The target is the methylated-DNA-[protein]-cysteine S-methyltransferase DNA binding domain-containing protein from Dermacoccus.

Target sequence: MSAAGGTSRSEPRPHERAREELRERVVEVVHDVPEGAVTTYGDIAAVVGTGARQVGRIMSEGDAAWPWWRVTNAAGRLPEHLQAEALAAYREEGTPIRGDHADLRRARWRPGFDE

Starting nanobody, numbered sequentially along the chain: QVQLVESGGGVVQTGDSLMLSCTVSGHDLRYSVMGWFRQTPRKQREFVAAIFWLVGTPIYGNSVKGRFTVSRDNAKNMVYLRMNSLKPEDTAVYFCAVLPPNYQNDFDPDRAKYWGQGTQVTVSS

All structures and binding effects described here are computational predictions, not experimental measurements.

## Mutant 1: Pro101→Lys

Pro101, in the binder's CDR3, rests against the target's Ala46, Val47, Gly112 and Phe113. With Pro101→Lys, the interface is predicted to bind far worse, and the starting design remains the incumbent. No reliable bound structure emerges. A long, charged side chain is probably a poor substitute for a compact ring on this nonpolar patch.

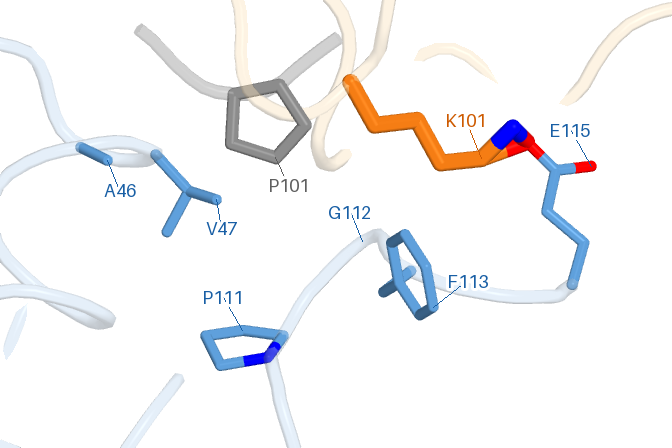
Pro101→Lys near target Ala46, Val47, Gly112 and Phe113, with the old side chain gray, the new one orange and target residues blue. Dashes in these pictures mark polar contacts in a single prediction; some don't hold up in repeat predictions, and the text doesn't count them.

## Mutant 2: Tyr31→His

The binder's Tyr31, in CDR1, contacts target Val29, Val47, Trp109, Pro111 and Gly112 and hydrogen-bonds to Asp32. The computed verdict on Tyr31→His is strongly destabilizing for binding, so it is discarded. The mutant cannot be placed with confidence. The smaller ring may cover less nonpolar surface than this particular design can spare.

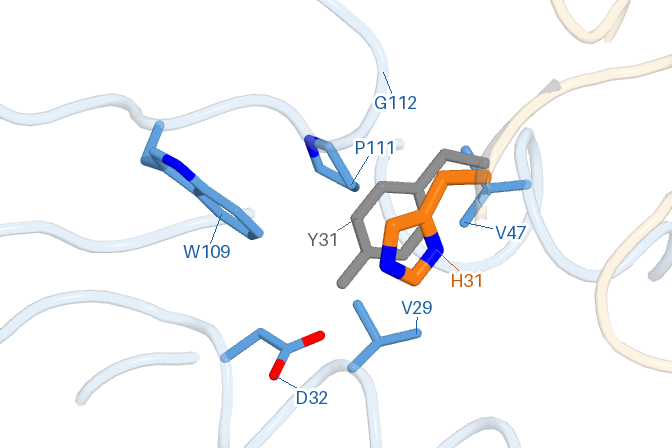
Tyr31→His, overlaid on the earlier design's pose, near target Val29, Asp32, Val47, Trp109 and Pro111.

## Mutant 3: Phe52→His

Phe52, in the binder's CDR2, lies against target Val48 and Gly49. The mutant's predicted affinity stays about level, and the incumbent is retained. Histidine keeps both contacts, while binder Thr57 now touches Gly49 and hydrogen-bonds to the Val48 backbone. Another flat ring apparently serves here, without a clear advantage.

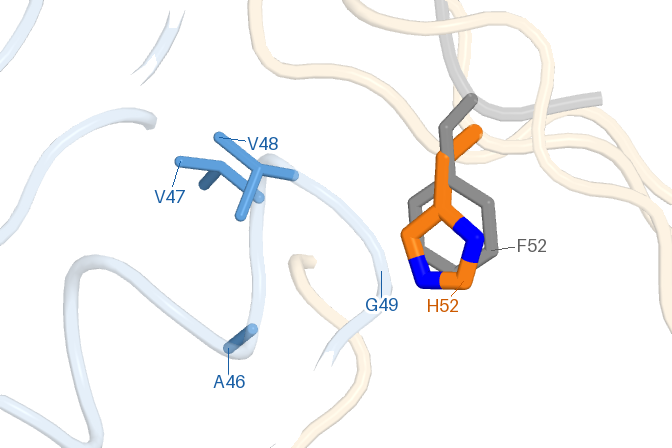
Phe52→His beside target Val48 and Gly49.

## Mutant 4: Arg30→Lys

The binder's Arg30, in CDR1, forms salt bridges with target Glu28 and Asp32. The modelled binding outlook for Arg30→Lys is positive, and this mutant becomes the incumbent. Lysine preserves the salt bridges and also packs against Glu28. Binder Tyr31 gains packing on target Asp32, although it and Pro101 lose touch with Gly112. The slimmer side chain probably fits these helical acids more closely while supplying the same charge.

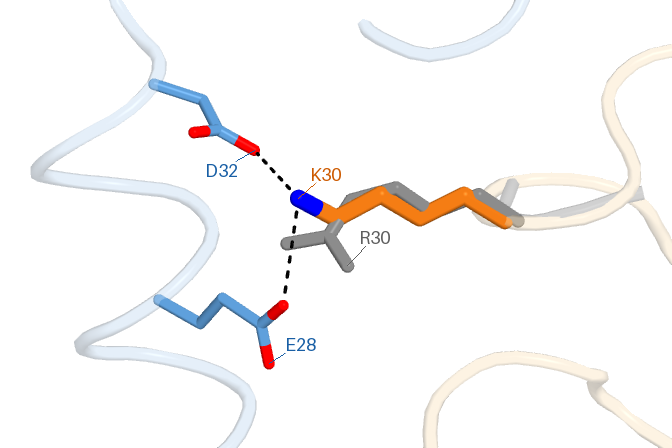
Arg30→Lys with target Glu28 and Asp32.

## Mutant 5: Leu54→Tyr

Leu54, in the binder's CDR2, leans on target Arg25. According to the model, Leu54→Tyr leaves affinity essentially unchanged, so leucine stays. Tyrosine packs against target Arg25, Glu28 and Val48 and hydrogen-bonds to Glu28 and the Arg25 backbone. CDR3 also gains contacts, but binder Phe52 loses its hold on target Val47, Val48 and Gly49. The gains and losses seem to cancel.

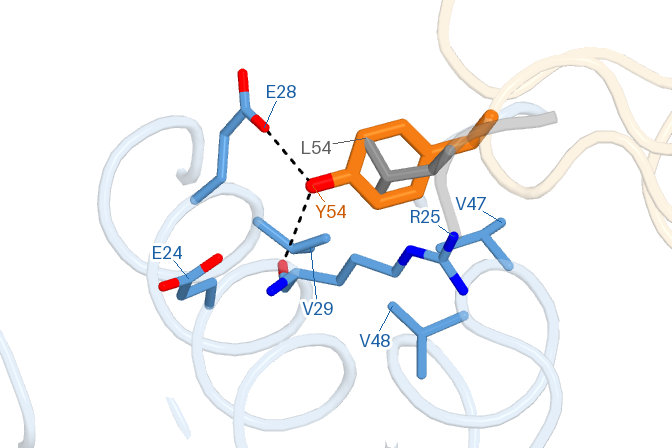
Leu54→Tyr near target Arg25, Glu28 and Val48.

## Mutant 6: Leu54→His

The same binder leucine, resting on target Arg25, now becomes histidine. The resulting interface is expected to bind far worse, and the mutation is dropped. Histidine hydrogen-bonds to target Glu28 and the Arg25 backbone, as tyrosine does, but fails to pack on Val48. Binder Lys30 also loses its salt bridge to Glu28. The new hydrogen bonds may therefore come at the expense of a more valuable charge pair.

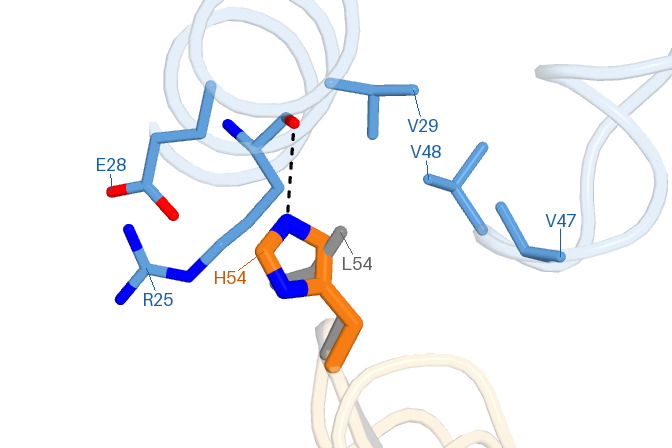
Leu54→His near target Arg25, Glu28 and Val48.

## Mutant 7: Pro101→Tyr

In the incumbent, binder Pro101 touches target Ala46, Val47 and Phe113. Pro101→Tyr is judged, by computation, to be strongly destabilizing for binding, and proline is kept. Again there is no dependable model of the complex. Since both a charged and an aromatic replacement fare badly, the site probably needs proline's small size, its restraint on the loop backbone, or both.

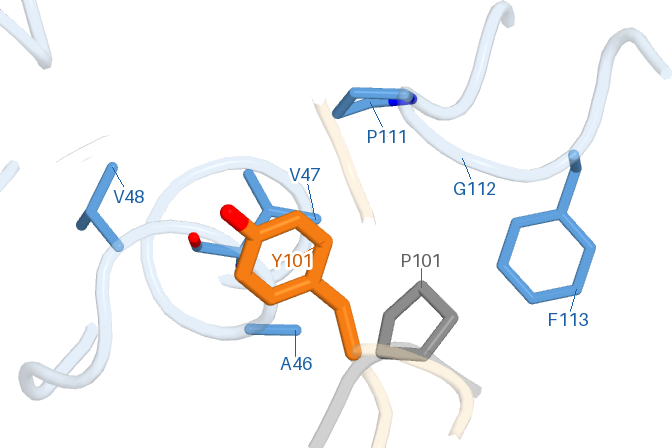
Pro101→Tyr, overlaid on the earlier design's pose, near target Ala46, Val47 and Phe113.

## Mutant 8: Val55→Phe/Tyr103→Arg

The binder's Val55, in CDR2, contacts target Arg25 and Val48. Its Tyr103, in CDR3, packs against target Asp43, Ala46 and Phe113 and hydrogen-bonds to Asp43. The double mutant's predicted affinity sinks far below the incumbent's, and neither mutation is retained. Its binding mode is uncertain. Phenylalanine may be too bulky, or arginine may be repelled by nearby target Arg110, but the effects cannot be separated.

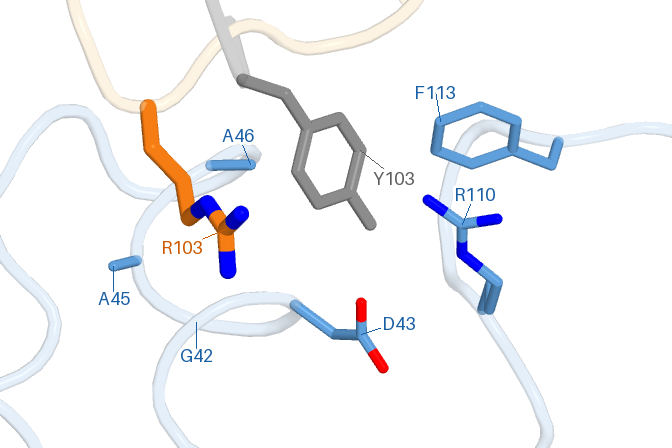
The Tyr103→Arg mutation near target Asp43, Ala46, Arg110 and Phe113.

## Mutant 9: Tyr103→Asp

Binder Tyr103, which contacts target Asp43, Ala46 and Phe113, is now mutated alone. The computed outlook for binding is favorable, making Tyr103→Asp the new incumbent. Aspartate keeps only the Ala46 contact. Binder Pro101 regains target Gly112, while Phe52 loses Val48. These contacts do not explain the gain, though a negative charge near target Arg110 may help.

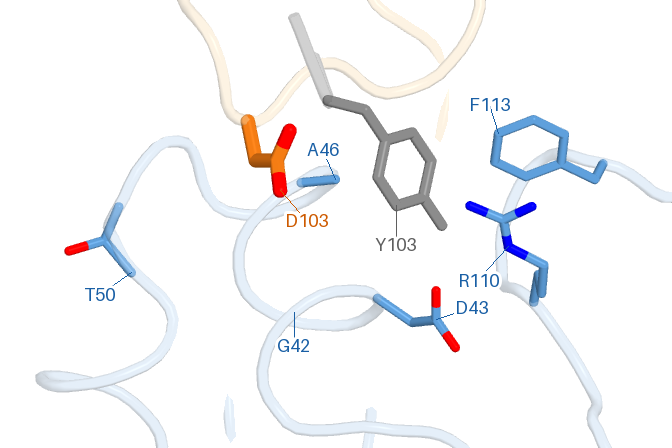
Tyr103→Asp near target Asp43, Ala46, Arg110 and Phe113.

## Mutant 10: Val55→Ile

The binder's Val55 sits against target Arg25 and Val48. The model indicates that Val55→Ile raises affinity, and it is carried forward. Isoleucine holds those contacts and extends to target Glu21 and Leu22, while binder Phe52 recovers Val48. The extra carbon probably fills spare room against the helix while preserving valine's branched, nonpolar character.

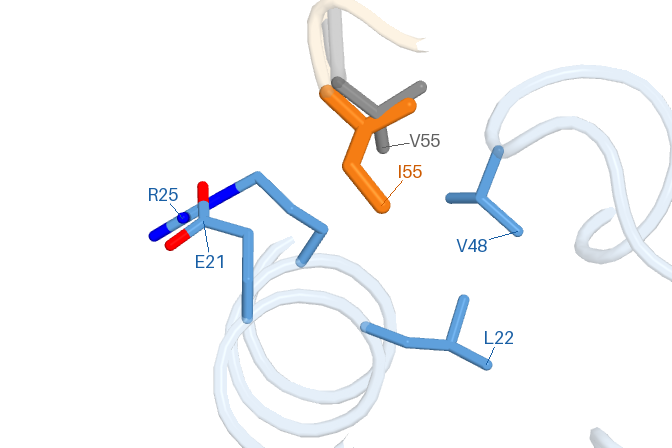
Val55→Ile with target Glu21, Leu22, Arg25 and Val48.

## Mutant 11: Phe52→Arg

Binder Phe52 now covers target Val47, Val48 and Gly49. With Phe52→Arg, the interface is predicted to bind worse, so the incumbent stands. Arginine keeps Gly49 but gives up both valines. It hydrogen-bonds to the backbone of target Ala46, and binder Asn102 loses its own backbone bond to that residue. Arginine thus seems to displace an existing interaction while forfeiting packing that a ring can supply.

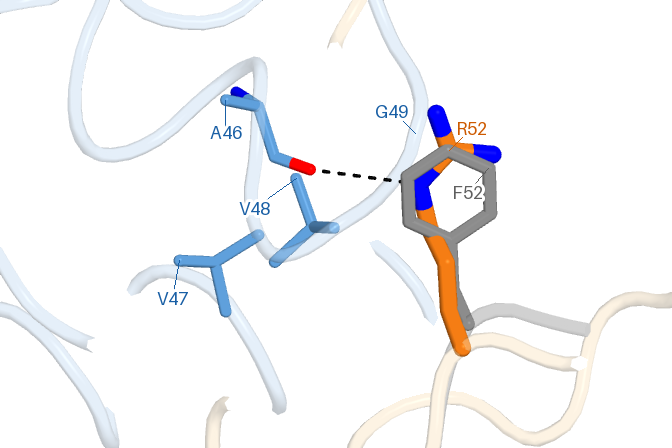
Phe52→Arg near target Ala46, Val47, Val48 and Gly49.

## Mutant 12: Tyr31→His

This mutation returns in a binder that now carries Lys30, Ile55 and Asp103. Here Tyr31 packs against target Val29, Asp32, Val47, Trp109 and Pro111 and hydrogen-bonds to Asp32. The computed verdict is neutral for binding, and the incumbent is unchanged.

Histidine loses target Val29 and Trp109, keeps the other contacts, and adds packing and a hydrogen bond with Glu115. Binder Phe52 slips off target Val47. The polar gain appears to offset the lost packing. The contrast with mutant 2 suggests that the intervening mutations let the interface tolerate this exchange.

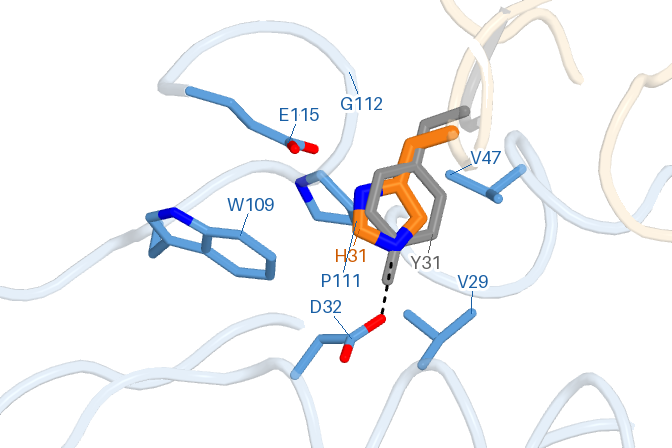
Tyr31→His near target Val29, Asp32, Val47, Trp109, Pro111 and Glu115.

## Mutant 13: Tyr31→His/Ser32→Asn

The mutation of binder Tyr31, with the contacts just described, is paired with one at neighboring Ser32, which has no persistent contact with the target. Predicted affinity rises above the incumbent's, and both mutations are adopted.

His31 makes the same contacts as in mutant 12, and the binder's Asn32 merely grazes target Gly112. Because histidine alone is neutral, the improvement points to asparagine, at least alongside His31. So faint a contact hardly accounts for it, and an effect on the shape of CDR1 is one possibility.

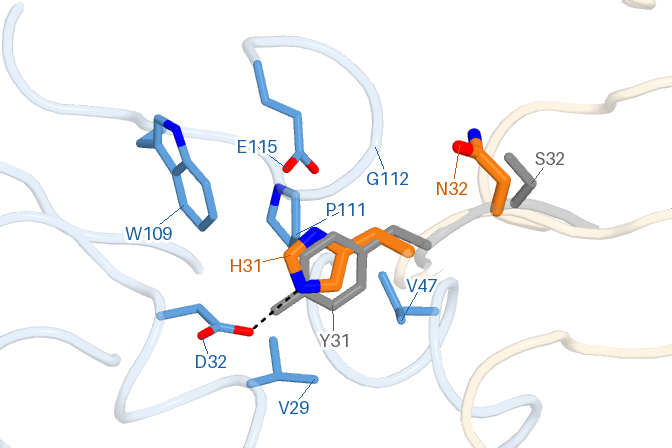
Tyr31→His/Ser32→Asn near target Asp32, Val47, Pro111, Gly112 and Glu115.

## Mutant 14: Lys30→Thr/Phe52→Tyr

Binder Lys30 forms salt bridges with target Glu28 and Asp32, and binder Phe52 rests on target Val48 and Gly49. The modelled binding outlook for the pair of mutations is strongly negative, and both are set aside. No trustworthy bound arrangement is found. Threonine cannot form the salt bridges, a plausible cause, but tyrosine's added hydroxyl may also contribute. Neither is tested alone.

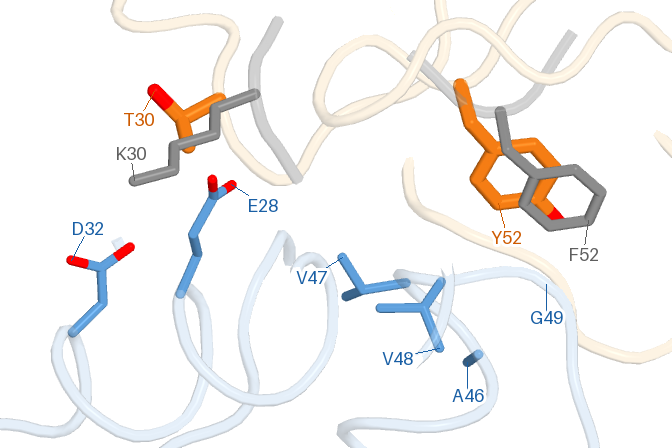
Lys30→Thr/Phe52→Tyr near target Glu28, Asp32, Val48 and Gly49.

## Mutant 15: Asn102→Asp

The backbone of binder Asn102, in CDR3, hydrogen-bonds to the backbone of target Ala46. In the model, Asn102→Asp lowers affinity, so asparagine stays. The bond disappears, leaving aspartate only a glancing contact with Ala46. A side chain can evidently influence a main-chain interaction, perhaps here because a negative charge next to binder Asp103 shifts the loop.

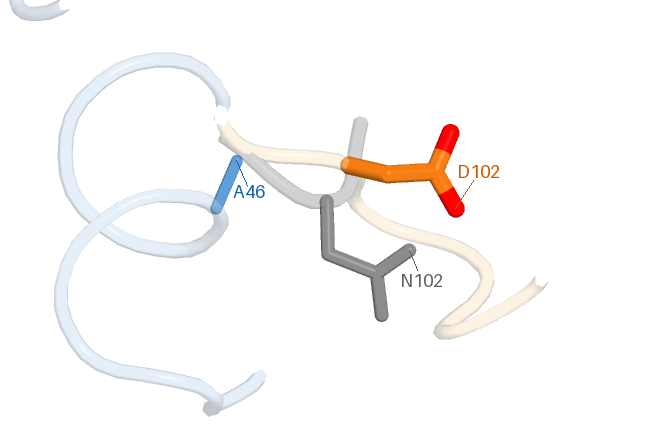
Asn102→Asp beside target Ala46.

## Mutant 16: Lys30→Arg

Binder Lys30, which packs against target Glu28 and pairs with Glu28 and Asp32, reverts to the starting residue. The interface is predicted to bind worse, and lysine is retained. Arginine forms the same salt bridges but lacks the packing on Glu28. This mirrors mutant 4 and supports the inference that fit matters here as well as charge.

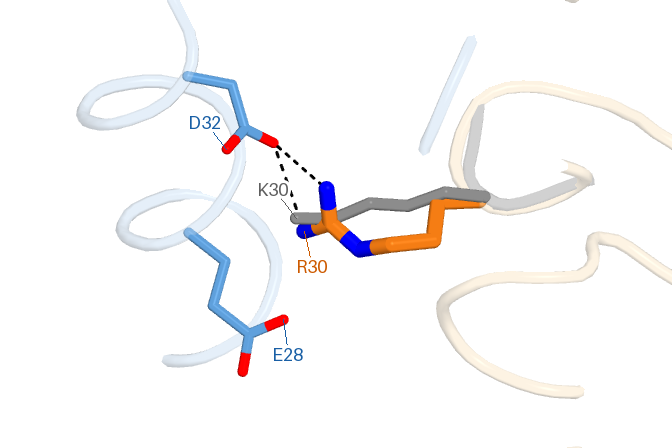
Lys30→Arg with target Glu28 and Asp32.

## The final design

The best design is mutant 13, which carries Arg30→Lys/Tyr31→His/Ser32→Asn/Val55→Ile/Tyr103→Asp. It is predicted to bind far better than the starting nanobody, and its interface is modelled with confidence.

Final sequence: QVQLVESGGGVVQTGDSLMLSCTVSGHDLKHNVMGWFRQTPRKQREFVAAIFWLIGTPIYGNSVKGRFTVSRDNAKNMVYLRMNSLKPEDTAVYFCAVLPPNDQNDFDPDRAKYWGQGTQVTVSS

In this complex, binder Asp103 forms a salt bridge with target Arg110 and touches Phe113. That bridge is not seen when the mutation is first introduced, so it explains the earlier gain only tentatively. Binder Pro100 also rests on target Phe113, and binder Lys113 hydrogen-bonds to the backbone of target Gly112.

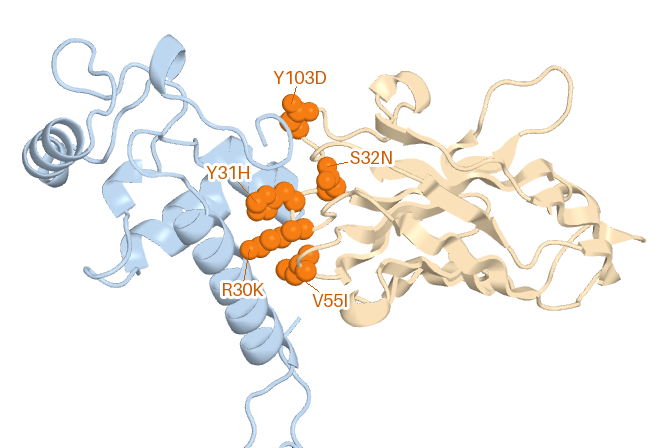
The final complex, with the target pale blue, the binder pale orange and the side chains that differ from the start as orange spheres.

## What this target wants from a binder

In CDR1, the predictions favor a positive charge at position 30 facing target Glu28 and Asp32, with lysine preferred to arginine. Position 31 suits a ring that packs on target Val47 and Pro111 and hydrogen-bonds to Asp32. Histidine matches tyrosine there only in the improved background, and surpasses it when accompanied by binder Asn32.

In CDR2, they favor a flat ring at 52 over target Val48 and Gly49, leucine or tyrosine at 54 against Arg25, and isoleucine at 55 reaching Glu21 and Leu22. In CDR3, they favor proline at 101 on the patch around target Ala46, Val47 and Phe113, asparagine at 102 to preserve the backbone bond to Ala46, and aspartate at 103 near Arg110.

The predictions disfavor large replacements for binder Pro101, arginine at 52, histidine at 54 and aspartate at 102. Val55→Phe/Tyr103→Arg and Lys30→Thr/Phe52→Tyr are disfavored as pairs, with individual blame unresolved. Above all, they argue against adding a hydrogen bond at the cost of an established salt bridge or backbone pairing.